The target is the ferrous iron transporter FeoA-like domain-containing protein from Candidatus Aminicenantes bacterium.

Target sequence: MVTIDLVDAPANTELEVLEINAGKTAKKRLISMGIHTGDKLIKYEGASWGPVLVKNITLNSTKIAIGRGLALRIWVGYAAKENS

Starting nanobody, numbered sequentially along the chain: QVQLVESGGGLVQAGGSLRLSCTASGYFSSILVLAWYRQAPGKERELVAAITRKGHTLYADSVKGRFTISRDNTKNTVSLQMDSLKPEDTAVYYCNALILDEATGEKILFWGQGTQVTVSS

All structures and binding effects here are computed estimates that only experiments could confirm.

## Mutant 1: L58->Y

The starting nanobody is the first reference. Its L58, in CDR2, rests against the target's E19 and W75. The change L58->Y is predicted to weaken binding greatly. The mutant cannot be placed reliably on the target, so there are no contacts to interpret, but the ring may be too bulky here.

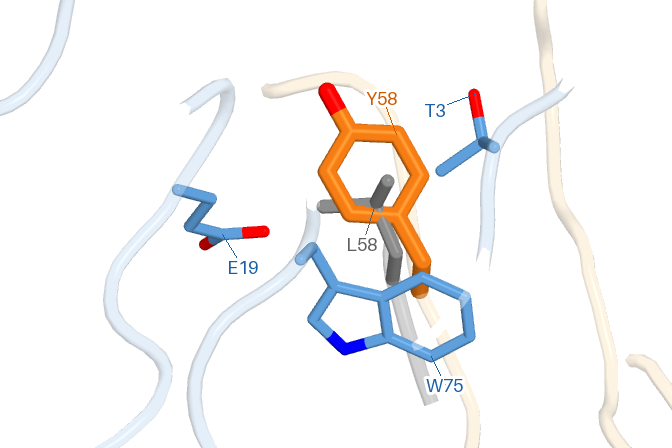
L58->Y beside target T3, E19 and W75, with the old side chain gray, the new one orange and target residues blue. The close-ups each come from a single predicted structure, whose polar contacts are dashed; some don't hold up in repeat predictions, and the text doesn't count them.

## Mutant 2: Y59->F

Y59->F removes a hydroxyl from a CDR2 residue that only grazes target E19. Predicted binding is essentially unchanged, and the reference stays. Phenylalanine is just as peripheral, suggesting that the hydroxyl contributes little.

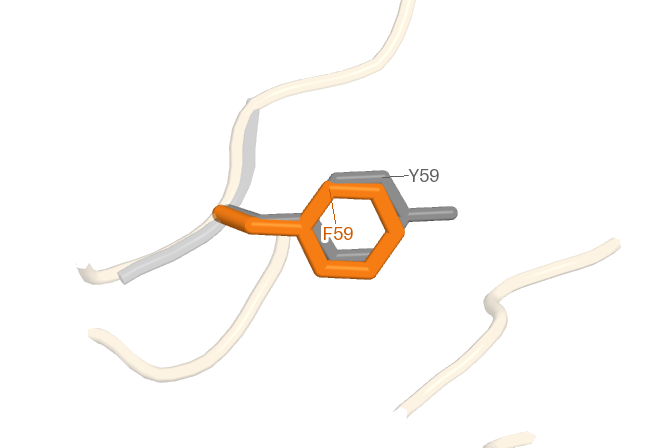
Y59->F, with no target residue near enough to draw.

## Mutant 3: I108->V

In CDR3, I108 lies against target N83. Shortening it with I108->V leaves predicted binding about level, so isoleucine stays. Valine still reaches N83. Target K81 loses its salt bridge to binder E106 and its backbone hydrogen bond to binder L109, apparently at little cost.

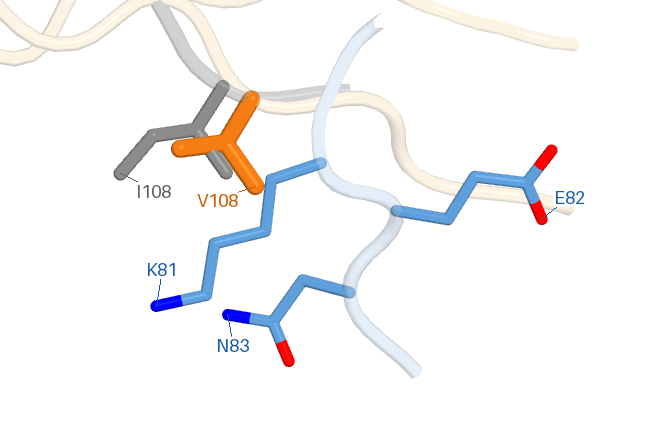
I108->V beside target K81, E82 and N83.

## Mutant 4: K107->P

K107->P replaces a CDR3 lysine that hydrogen-bonds to the backbone of target D8. The change is predicted to strengthen binding, and this mutant becomes the reference. Proline gives up that bond and only brushes target Y78 and K81, while binder I108 gains contact with K81. Because proline restricts the backbone, it may hold the loop in a shape suited to binding.

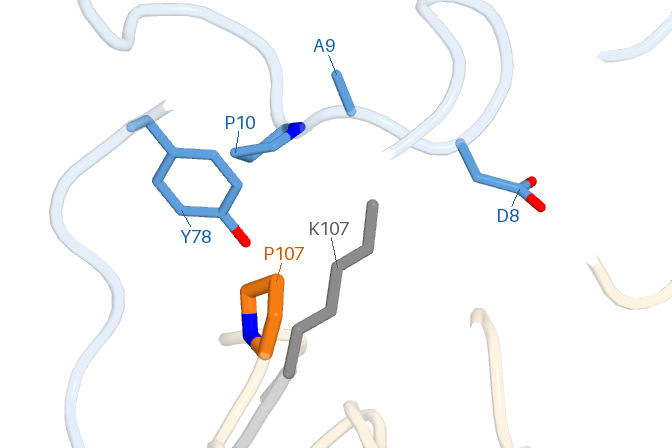
K107->P beside target D8, A9, P10 and Y78.

## Mutant 5: K54->Y and H56->I

K54->Y and H56->I come together in CDR2. K54 scarcely reaches target L72, while H56 rests on target L72 and R73 and hydrogen-bonds to R73. The pair is predicted to strengthen binding greatly, and both changes enter the reference.

Y54 lies against target D5, D8 and L72 and hydrogen-bonds to D8. I56 fits among target N21, L72, R73 and W75. Binder V33 also gains contact with W75, while binder I108 leaves target K81. Broader packing by less polar side chains probably explains the gain, but neither change can be credited alone.

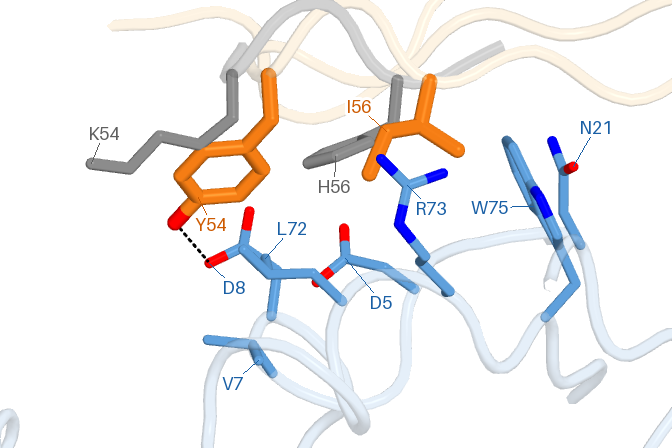
K54->Y and H56->I among target D5, D8, N21, L72, R73 and W75.

## Mutant 6: R53->N

R53 in CDR2 forms a salt bridge with target D8, and R53->N makes it short and neutral. Binding is predicted to weaken sharply. Asparagine finds no lasting partner, and neighboring Y54 loses its contacts with target D5 and D8, including the hydrogen bond. The salt bridge may therefore help position this part of the loop.

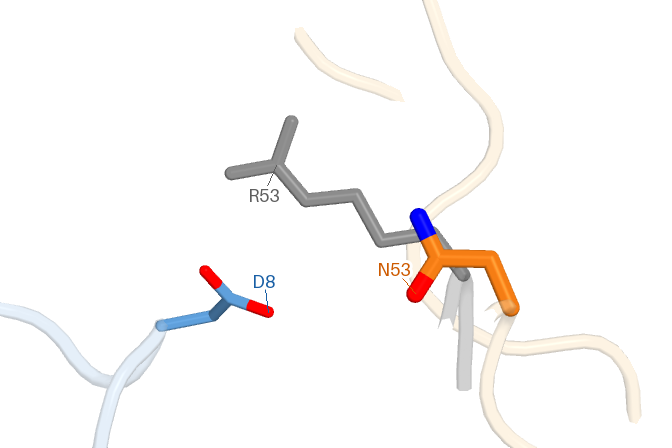
R53->N beside target D8.

## Mutant 7: V33->W

V33->W enlarges a CDR1 residue that sits against target I4 and W75. This is predicted to weaken binding severely. No dependable bound arrangement emerges, so the reason is uncertain, though a space that suits valine probably cannot hold an indole ring.

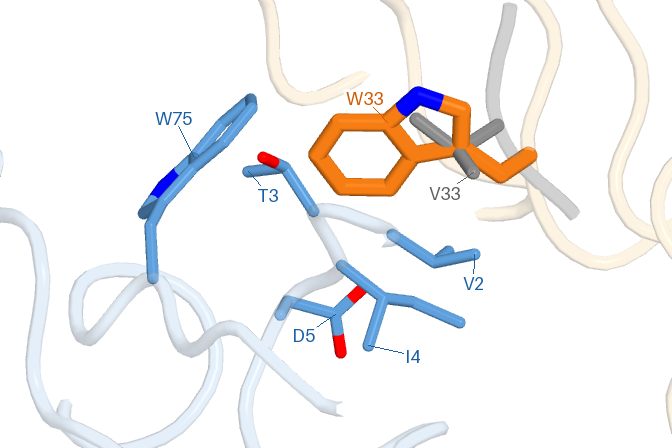
V33->W beside target V2, T3, I4, D5 and W75.

## Mutant 8: T57->R

T57 in CDR2 hydrogen-bonds through its backbone to target N21. With T57->R, predicted binding holds steady, and the reference keeps threonine. The bond survives, as one would expect when the side chain is not making it. Elsewhere, binder I108 regains target K81 and binder V33 loses target W75.

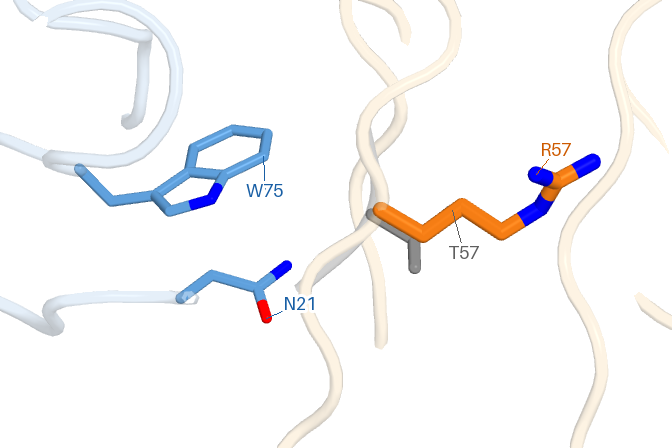
T57->R beside target N21 and W75.

## Mutant 9: R53->H

R53->H puts an imidazole in place of the arginine paired with target D8. A large weakening of binding is predicted, so arginine stays. Histidine touches D8 and hydrogen-bonds to it, yet binder Y54 again loses its hold on target D5 and D8. Like asparagine, histidine is shorter than arginine, and it is mostly uncharged, which suggests that this position needs charge, reach or both.

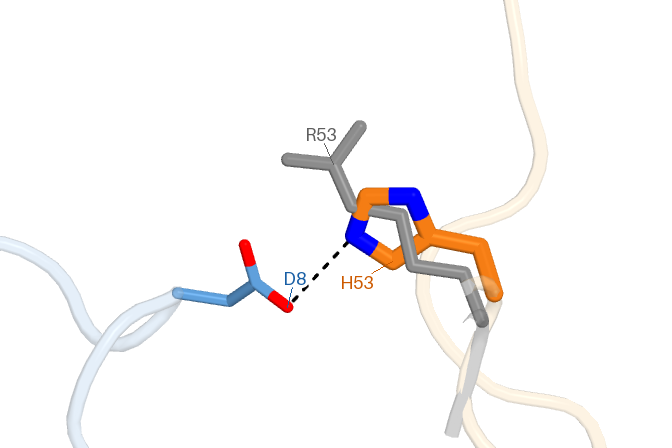
R53->H beside target D8.

## Mutant 10: Y59->L

Y59->L removes the aromatic ring from the binder residue that skims target E19. The predicted effect on binding is negligible, and the change is not kept. Leucine makes the same marginal contact as tyrosine and phenylalanine, so this side chain seems to matter little to the interface.

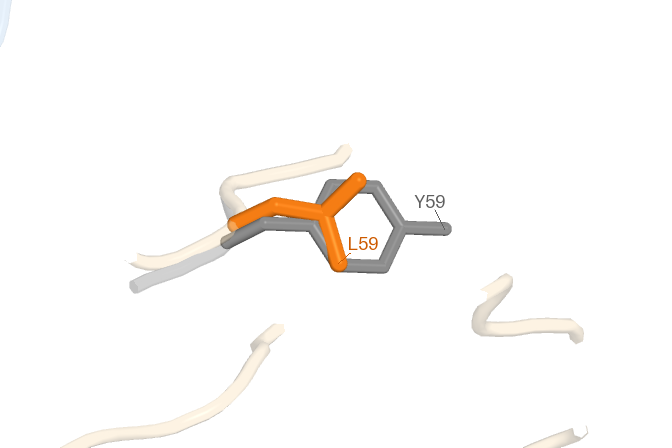
Y59->L, with no target residue close enough to show.

## Mutant 11: L109->S

L109 in CDR3 touches target V2, A80 and E82, and its backbone hydrogen-bonds to that of target K81 and N83. L109->S is predicted to strengthen binding and joins the reference.

Serine keeps the backbone bonds and the E82 contact but releases V2 and A80. In the binder framework, Y37 gains a hydrogen bond to the backbone of target T3, and W111 gains one to target E82. Binder P107 now meets target P10, while binder Y54 loses target D5. A smaller side chain may let the two proteins settle into a better fit.

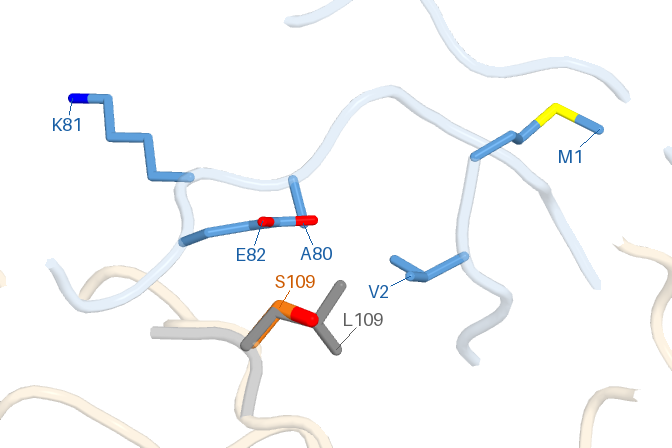
L109->S beside target M1, V2, A80, K81 and E82.

## Mutant 12: T57->S

The backbone of binder T57 now hydrogen-bonds to target N21 and W75. Removing a methyl group with T57->S makes no appreciable difference to predicted binding, and the reference stands. Serine retains only the N21 bond. Since arginine is tolerated too, the backbone probably does most of the work here.

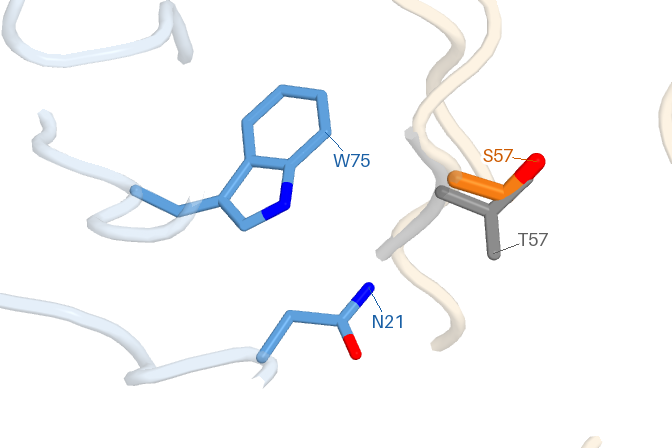
T57->S beside target N21 and W75.

## Mutant 13: I56->V

I56->V trims the binder side chain lying among target N21, L72, R73 and W75. Binding is predicted to stay much the same, and isoleucine is retained. Valine keeps N21 and W75 but loses L72 and R73, while binder Y54 regains target D5. The lost contacts may be dispensable, or the regained one may compensate.

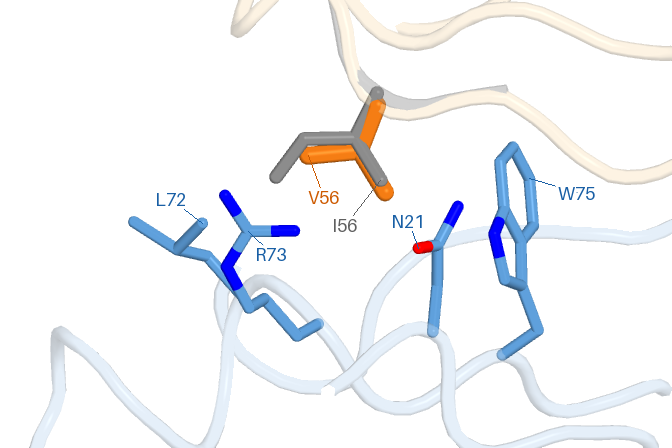
I56->V among target N21, L72, R73 and W75.

## Mutant 14: L58->N

In the current reference, L58 contacts target T3, E19 and W75. L58->N, a polar replacement of similar size, is predicted to be roughly neutral for binding and is not carried forward. Asparagine still lies against E19 and W75, and binder W111 picks up target V2. A hydrophobic side chain appears unnecessary at position 58.

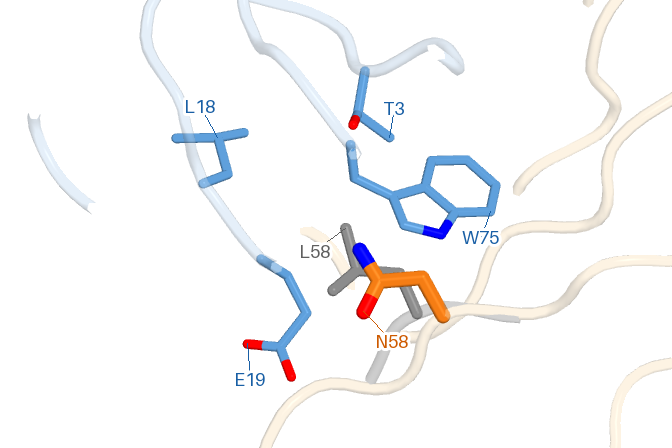
L58->N beside target T3, L18, E19 and W75.

## Mutant 15: I51->V

I51->V shortens a CDR2 residue in only glancing contact with target W75. Predicted binding hardly moves, so the reference is unchanged. Valine sits just as lightly against W75, suggesting that the missing methyl group does little for the interface.

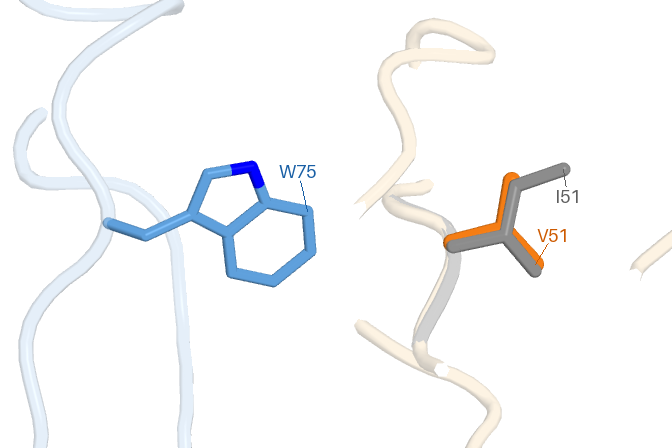
I51->V beside target W75.

## Mutant 16: S109->A

Binder S109 pairs its backbone with target K81 and N83 and touches target E82. S109->A is predicted neither to strengthen nor to weaken binding noticeably, and serine stays. Alanine keeps all these contacts. The earlier gain at this position therefore probably comes from shedding leucine's bulk, with the hydroxyl adding little.

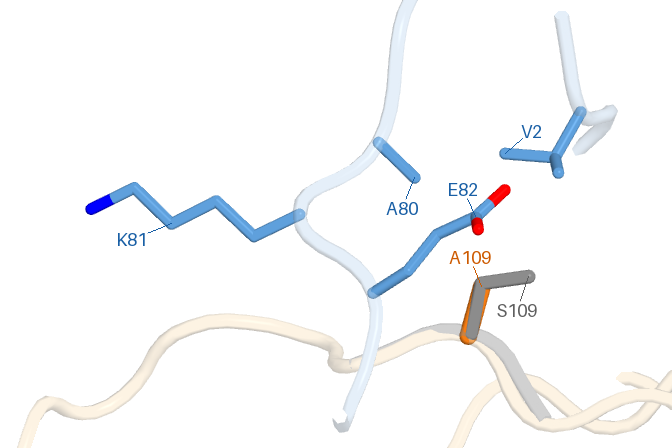
S109->A beside target V2, A80, K81 and E82.

## Mutant 17: L58->W

L58->W places an indole where the binder's leucine meets target T3, E19 and W75. The change is predicted to weaken binding greatly. Tryptophan contacts E19 and W75 and even hydrogen-bonds to E19, but the hydrogen bonds from binder Y37 to target T3 and from binder T57 to target W75 disappear. With tyrosine also costly and asparagine tolerated, the likely problem is a large ring displacing its neighbors.

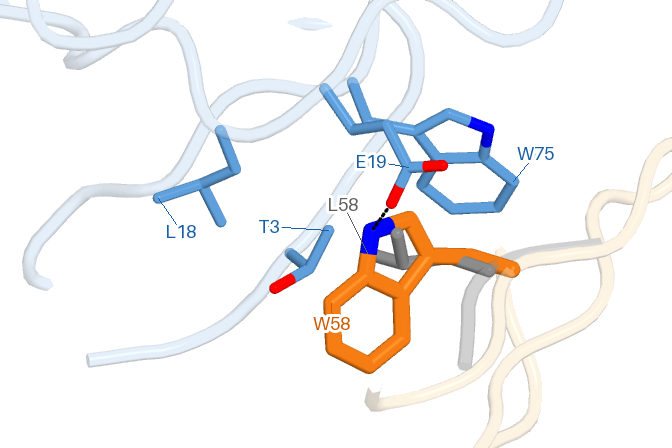
L58->W beside target T3, L18, E19 and W75.

## What the target wants

The best design is mutant 11, carrying K54->Y, H56->I, K107->P and L109->S. Together these changes are predicted to strengthen binding greatly over the start, and the interface is modelled with confidence.

Final sequence: QVQLVESGGGLVQAGGSLRLSCTASGYFSSILVLAWYRQAPGKERELVAAITRYGITLYADSVKGRFTISRDNTKNTVSLQMDSLKPEDTAVYYCNALILDEATGEPISFWGQGTQVTVSS

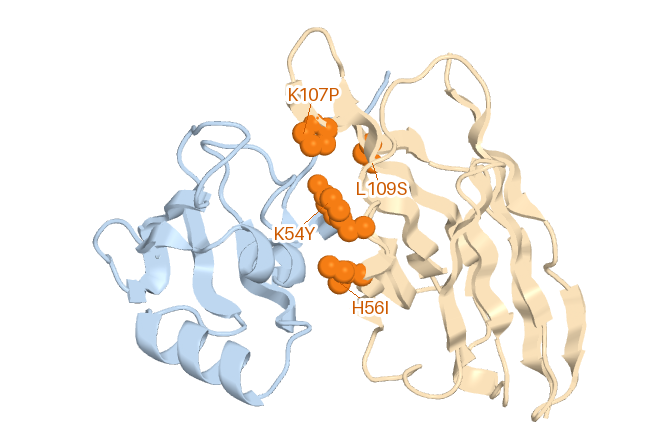
The final complex, with the target pale blue, the binder pale orange and side chains that differ from the start as orange spheres.

In CDR2, the predictions favor arginine at 53 to pair with target D8. They also favor tyrosine at 54 combined with a branched hydrophobic residue, isoleucine or valine, at 56 beside target N21 and W75. In the final model Y54 retains only its packing against target L72, so its hydrogen bond may be inessential. Around target W75, modest size is preferred: valine at binder position 33, and leucine or asparagine at 58.

In CDR3, the predictions favor proline at 107 and a small residue, serine or alanine, at 109, where the backbone pairs with target K81 and N83. Binder L32 and L98 against target I4, and the salt bridge from binder K64 to target E19, appear in both the starting and final models but are untested. Binder positions 51, 57, 59 and 108 tolerate the replacements tried.

The predictions argue against large aromatic rings at binder positions 33 and 58, and against shorter, neutral residues at 53, even when the replacement makes a hydrogen bond of its own.